# Editing a minibinder against a cyanobacterial coiled coil protein

The target is a coiled coil domain-containing protein from Cyanophyceae.

Target sequence: MTERDVAQGEMEKKLQDWGAKLDEMKAKVDQSGADTKAQLEGKIETLTVRRDAMQQRLADLKGSSDEAWHSVKTGLQAAWNDVSEAFEEAAAKFK

Starting binder: SKAEAVEWLASKILSAYKSAISNGLSEDEADWVAMDGLFRLHDIVKKAKSEEAKKAFAKGSKELASSSSALSDLIDVLKFFLSQ

Folding the sequences together gives this model.
Amino acid sequence: MTERDVAQGEMEKKLQDWGAKLDEMKAKVDQSGADTKAQLEGKIETLTVRRDAMQQRLADLKGSSDEAWHSVKTGLQAAWNDVSEAFEEAAAKFK
Amino acid sequence: SKAEAVEWLASKILSAYKSAISNGLSEDEADWVAMDGLFRLHDIVKKAKSEEAKKAFAKGSKELASSSSALSDLIDVLKFFLSQ
Repeated sequence: MTERDVAQGEMEKKLQDWGAKLDEMKAKVDQSGADTKAQLEGKIETLTVRRDAMQQRLADLKGSSDEAWHSVKTGLQAAWNDVSEAFEEAAAKFK
Repeated sequence: SKAEAVEWLASKILSAYKSAISNGLSEDEADWVAMDGLFRLHDIVKKAKSEEAKKAFAKGSKELASSSSALSDLIDVLKFFLSQ
């Protein structure tokens, strides 16, 4: 298993986790009153469509050249690492 | 304070979003990064069970919400579930 395969698997897991969270939120909204459902149902559906589009984007990248993959991977990982460092630094304030 | 940490984390998510755009990533890819951060921040704010943290989430996420319609939609949904 290559480093590229590992990185792509991690990205796929993030999208799977988001899908599960959106499904959970949709179920709660479906059990809500009419005003709440009218307000949020469309937003959750739009987010689900966007998550599906991101999943397709990742599938397209899996078929791309190593150079194209590396460029996108490097940018995404740098941004995610910055966010993760911030969360690790802030963790003590929530203990 | 927890509220200061929430606002600070929201600002770091915004910085990562802007950096992704500056580095040539698409808006969809930048949204991907920010949405991951927002789900993580939501979990922390939810567990804090603090009105100050919830207000800090709403305040700190305003600029992210104005950055793309996808982020606006996610922030609206997350704010609703923090009020539960």

All structures and changes in binding described here are computed predictions, not measurements.

## Step 1: p.Phe39Ile/p.Arg40Gln/p.Asp43Tyr/p.Ile44Asn

Predicted affinity holds steady, so the starting design remains the incumbent. Along the binder's helix 2, Ile39 loses target Trp18, Gln40 drops the hydrogen bond to target Ser84, Tyr43 gives up the salt bridge to target Lys21, and Asn44 leaves target Phe87. New packing elsewhere, including binder Met35 against target Leu47, may compensate.

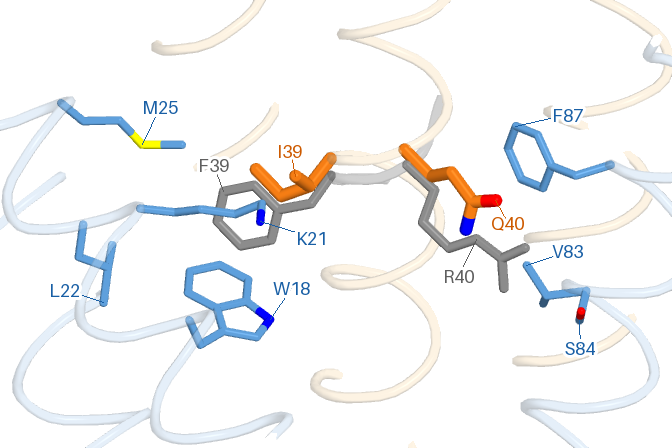
p.Phe39Ile/p.Arg40Gln near target Trp18, Lys21, Ser84 and Phe87, with old side chains gray, new ones orange and target residues blue. These views use one predicted model apiece and draw its polar contacts as dashes; a bond that most other predictions lack is treated as absent in the text.

## Step 2: p.Trp8Phe

There is no real change in predicted affinity, and the edit is dropped. The smaller ring on helix 1 still covers target Ala86 and Glu89, though no longer Ala90. Tryptophan's extra surface appears dispensable.

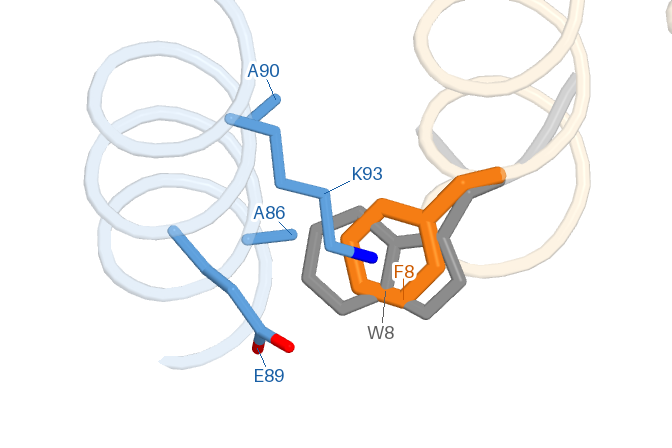
p.Trp8Phe beside target Ala86, Glu89 and Ala90.

## Step 3: p.Leu9Arg/p.Glu29Ile/p.Met35Ala/p.Asp76Gln

Predicted affinity stays level, leaving the incumbent in place. Binder Arg9 loses target Ala86 but hydrogen-bonds to the backbone of target Phe87, while Ala35 still touches target Trp18. The uncharged Ile29 and Gln76 keep packing contacts but give up salt bridges to target Arg57 and Lys43, respectively. Neither ion pair looks essential in this combination.

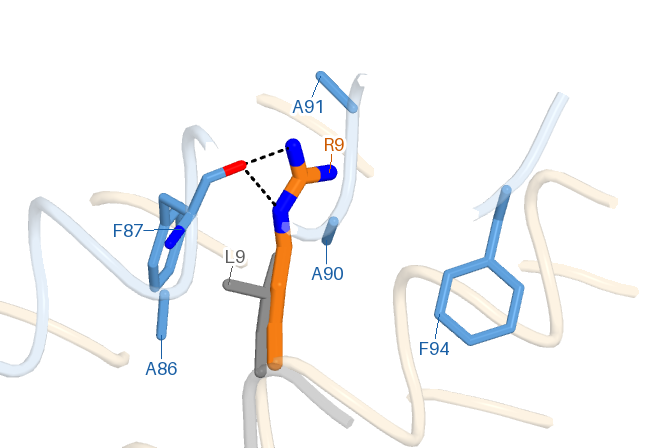
p.Leu9Arg beside target Ala86, Phe87 and Ala90.

## Step 4: p.Leu9Phe/p.Leu25Phe/p.Asp36Gly/p.Leu74Tyr

Predicted affinity falls sharply, and the set is discarded. The binder's three new rings keep their predecessors' partners, with Phe25 adding target Ser71 and Val72. Gly36, however, loses the salt bridge to target Lys14 and nearly all packing against target Trp18 and Trp80. Glycine also tends to loosen helices, making it a plausible but unproven cause.

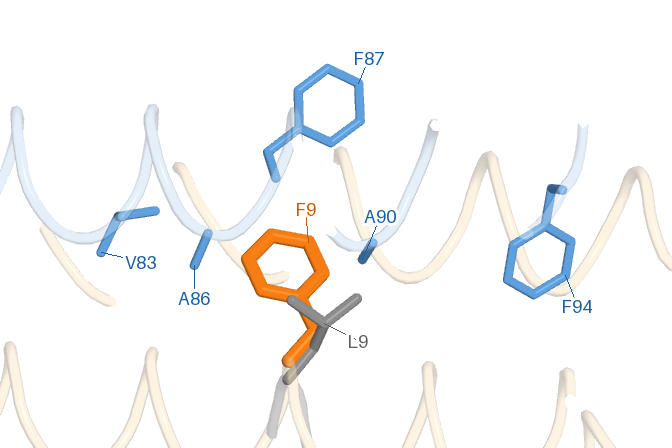
p.Leu9Phe beside target Ala86, Phe87 and Ala90.

## Step 5: p.Arg40Phe/p.Ile44Asn/p.Leu78Pro/p.Phe80Arg

These edits bring a large fall in predicted affinity and are rejected. The complex cannot be modelled reliably, so the new contacts are unknown. Pro78 could disrupt the binder's helix 4, since proline lacks the backbone NH that helices depend on. Arg80 also introduces a charge where phenylalanine rested on target Thr36 and Leu40.

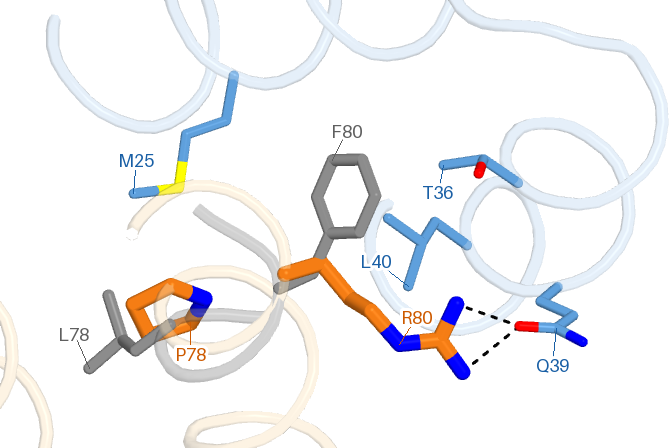
p.Leu78Pro/p.Phe80Arg with target Met25, Thr36 and Leu40.

## Step 6: p.Leu25Phe/p.Arg40His/p.Asp43Asn/p.Phe80Gln

The incumbent stays, because predicted affinity falls. Phe25, in a binder loop, adds target Val72, while binder Trp32 slips off target Leu76. His40 and Asn43 lose the polar links to target Ser84 and Lys21, and Gln80 keeps its neighbours. Step 1 tolerated losing the same links, so suspicion leans toward binder positions 25 and 80.

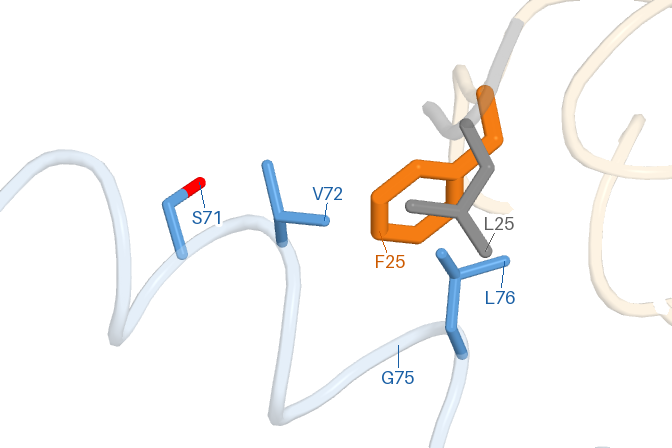
p.Leu25Phe beside target Val72, Gly75 and Leu76.

## Step 7: p.Ala70Gln

Predicted affinity is essentially unchanged, and alanine is retained. On helix 4, glutamine adds a hydrogen bond to target Arg50, which alanine only packs against. Such a bond may gain little over the bonds both groups could make with water.

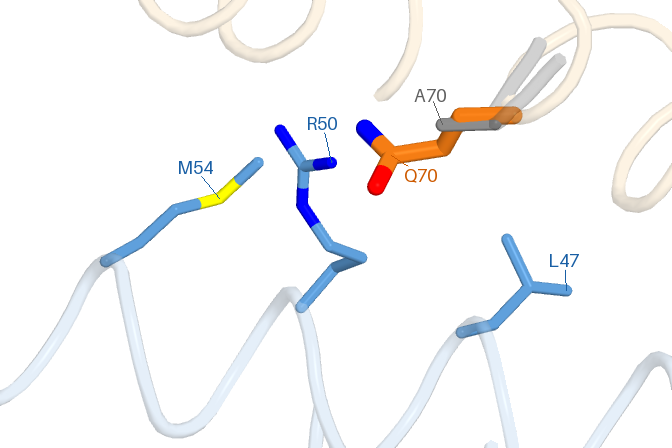
p.Ala70Gln beside target Arg50.

## Step 8: p.Lys2Trp/p.Asp36Gln/p.Val77Trp/p.Phe81Val

Predicted affinity falls, and none of the edits is kept. Binder Trp2 lets go of target Phe94, and Gln36 loses target Lys14 and Trp18. On helix 4, Trp77 reaches target Met25, but the short Val81 leaves target Met25 and Val29 and only grazes Lys28. Any of these losses could contribute.

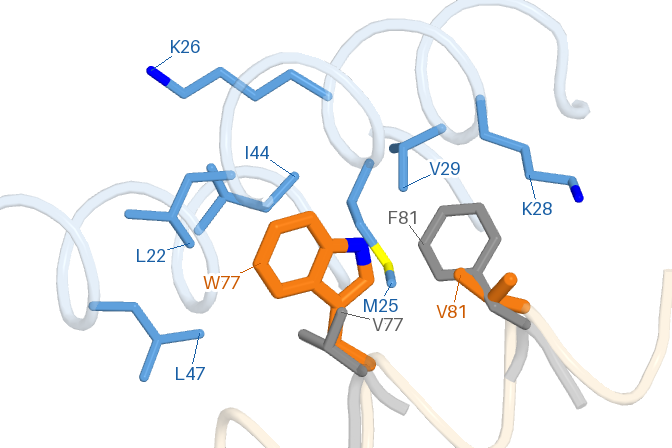
p.Val77Trp/p.Phe81Val among target Met25, Lys28, Val29 and Ile44.

## Step 9: p.Ala70Asp

No meaningful shift in predicted affinity follows, so the incumbent stands. Aspartate forms a salt bridge with target Arg50, but that arginine already pairs with binder Asp28 and Asp31. As with glutamine, another polar partner seems redundant.

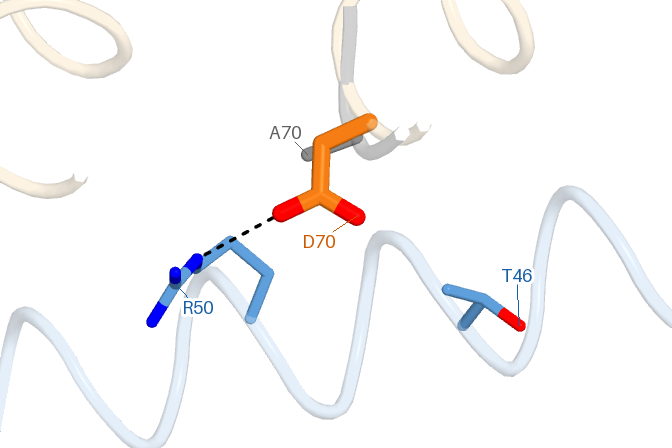
p.Ala70Asp beside target Thr46 and Arg50.

## Step 10: p.Phe81Leu

Predicted affinity rises, and this design becomes the incumbent. Near the end of helix 4, leucine keeps target Met25 and Lys28 while releasing Val29. Elsewhere, binder Leu74 gains target Met25, binder Met35 gains target Leu47, and binder Trp32 gains target Lys14. Leucine may let the helices settle closer than the rigid ring does, while retaining the reach that valine lacks.

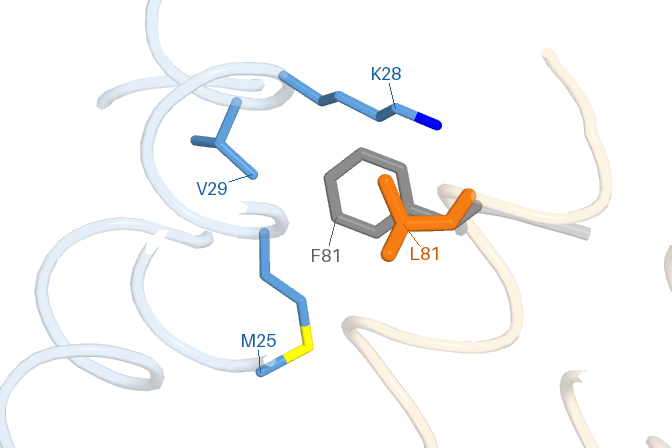
p.Phe81Leu beside target Met25, Lys28 and Val29.

## Step 11: p.Leu25Tyr

This edit lowers predicted affinity and is dropped. Tyrosine hydrogen-bonds to the target backbone at Ser71 and Gly75 and touches target Val72, but leaves target Leu76. The newly acquired contacts of binder Trp32 and Leu74 also disappear. Since both sets containing Phe25 fared poorly too, an aromatic ring may fit this loop less well than leucine.

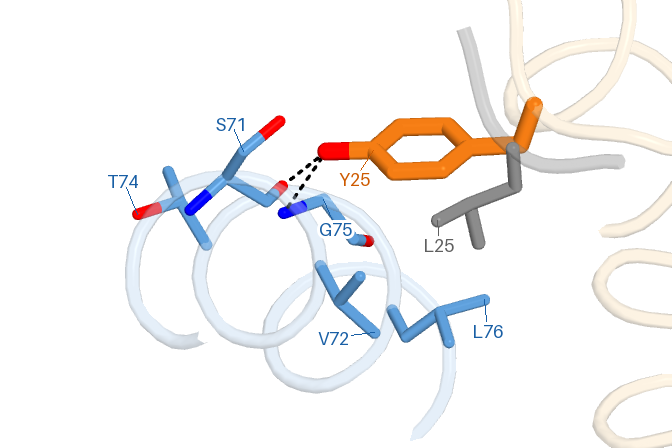
p.Leu25Tyr beside target Ser71, Val72, Gly75 and Leu76.

## Step 12: p.Arg40Met

Predicted affinity stays where it is, and so does the incumbent. In this background, binder Arg40 only packs against target Phe87, which methionine does equally. The arginine's charge seems to add little.

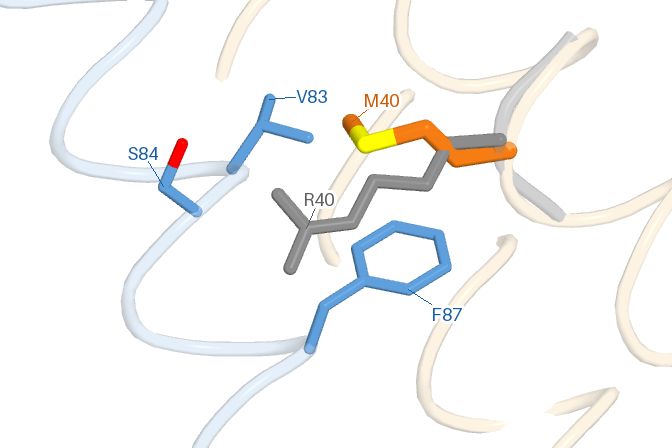
p.Arg40Met beside target Ser84 and Phe87.

## Step 13: p.Leu9Trp/p.Glu29Asp/p.Ile44Leu/p.Leu81Pro

A steep fall in predicted affinity rules this set out. Binder Trp9 trades target Phe94 for Val83, Asp29 preserves the salt bridge to target Arg57, and Leu44 loses target Phe87. Pro81 loses target Lys28 and may distort the end of helix 4, although its share of the damage cannot be separated out.

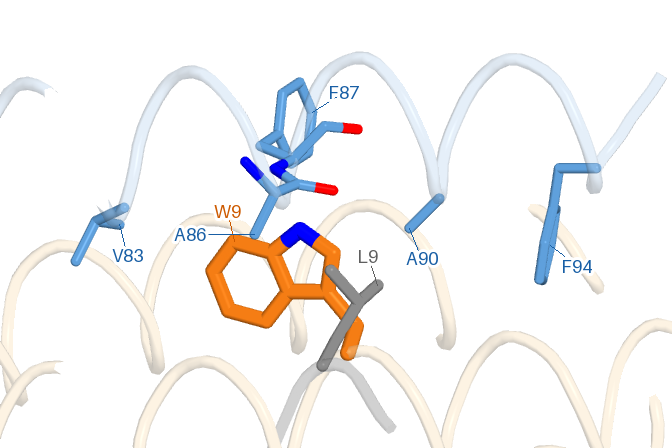
p.Leu9Trp beside target Val83, Phe87 and Phe94.

## Step 14: p.Trp8Phe/p.Met35Ile/p.Val77Ile/p.Phe80His

Predicted affinity rises, and all four edits join Leu81 in the new incumbent. Binder Phe8 keeps tryptophan's partners, and Ile35 holds target Trp18 but loses Leu47. The slightly longer Ile77 adds target Lys43 to its packing on Met25 and Ile44. His80 leaves target Val29 and Thr36, but stays on Leu40 and hydrogen-bonds to Ser32, so a polar ring may suit this mixed surface. Only Phe8 has been tried alone, with no clear effect, and no single edit can claim the gain.

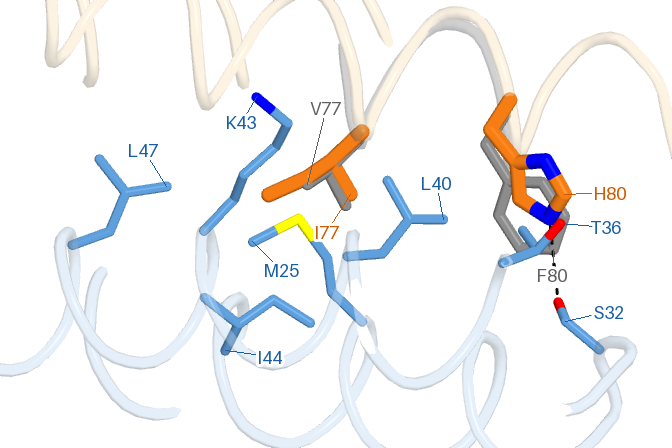
p.Val77Ile/p.Phe80His among target Met25, Ser32, Leu40, Lys43 and Ile44.

## Step 15: p.Phe8Tyr/p.Leu9Lys/p.Glu29Trp/p.His80Asn

The net effect on predicted affinity is negligible, and the incumbent is kept. Binder Trp29 exchanges the salt bridge to target Arg57 for broad packing that includes target Met11, Leu61, Val72 and Leu76. Tyr8 hydrogen-bonds to target Glu89, but Lys9 loses target Ala86 and Asn80 loses the bond to target Ser32. Gains and losses may cancel.

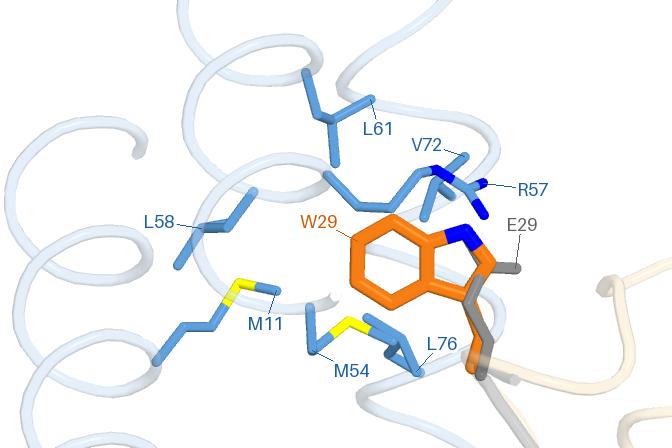
p.Glu29Trp among target Met11, Arg57, Leu61, Val72 and Leu76.

## Step 16: p.Trp32Glu/p.Phe39Tyr/p.Leu41Phe/p.Asp43Glu

Predicted affinity falls a long way, and the edits are rejected. Binder Trp32, on helix 2, fills a largely hydrophobic site formed by target Met11, Lys14, Leu15, Trp18, Met54, Leu76 and Trp80. Glutamate keeps only Met54 and pairs with target Arg50 instead. Meanwhile Tyr39 loses target Trp18 and Met25, Glu43 loses target Lys21, and Phe41 gains packing on target Phe87. Removing the tryptophan is the likeliest cause, though it is not tested alone.

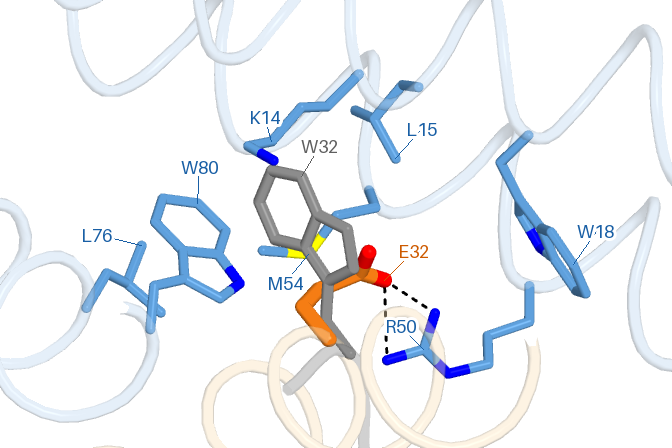
p.Trp32Glu among target Trp18, Arg50, Met54, Leu76 and Trp80.

## Step 17: p.Ser1Arg/p.Ala16Val/p.Val33Ile/p.Leu81Met

Predicted affinity falls, so the incumbent survives. Binder Arg1 finds no stable partner, while Val16 packs on target Ala79 and Val83, Ile33 adds target Leu76, and Met81 adds target Glu24. Binder Leu25 and Ser69 lose target Leu76 and Arg50, respectively, but the contacts offer no clear explanation.

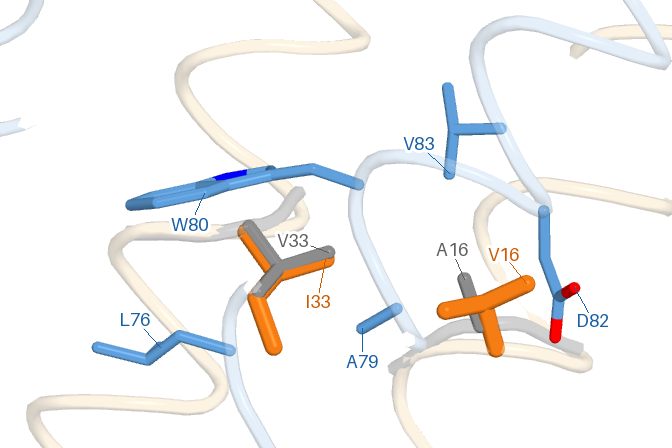
p.Ala16Val/p.Val33Ile beside target Leu76, Ala79, Trp80 and Val83.

## The final design

The best design comes from step 14 and carries p.Trp8Phe/p.Met35Ile/p.Val77Ile/p.Phe80His/p.Phe81Leu. Its predicted affinity is far above the starting design's, and its interface is modelled with confidence.

Final binder: SKAEAVEFLASKILSAYKSAISNGLSEDEADWVAIDGLFRLHDIVKKAKSEEAKKAFAKGSKELASSSSALSDLIDILKHLLSQ

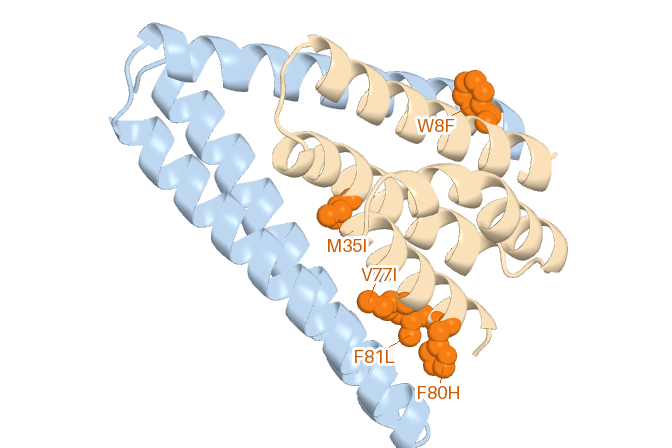
The final complex, with the target pale blue, the binder pale orange and the side chains that differ from the start as orange spheres.

## What this target wants from a binder

The predictions favor a large aromatic at binder position 32, reaching between target Trp18, Met54 and Trp80. On the same helix, they favor keeping Asp36 opposite target Lys14, although it was only replaced alongside other edits. Helix 1 covers target Ala86 through Ala90, where Phe8 and Leu9 suffice.

On helix 4, the best-supported choice is Leu81 against target Met25 and Lys28. Ile77 on target Ile44 and His80 at target Ser32 are favored as part of a set that includes Ile35. In the loop, leucine at binder position 25 is preferred to an aromatic ring.

Extra polar partners for target Arg50 at binder position 70 bring no predicted benefit, nor does methionine at position 40. The predictions argue against a charge at position 32, glycine at position 36 and proline in helix 4, with the caveat that each appears only in combination with other edits.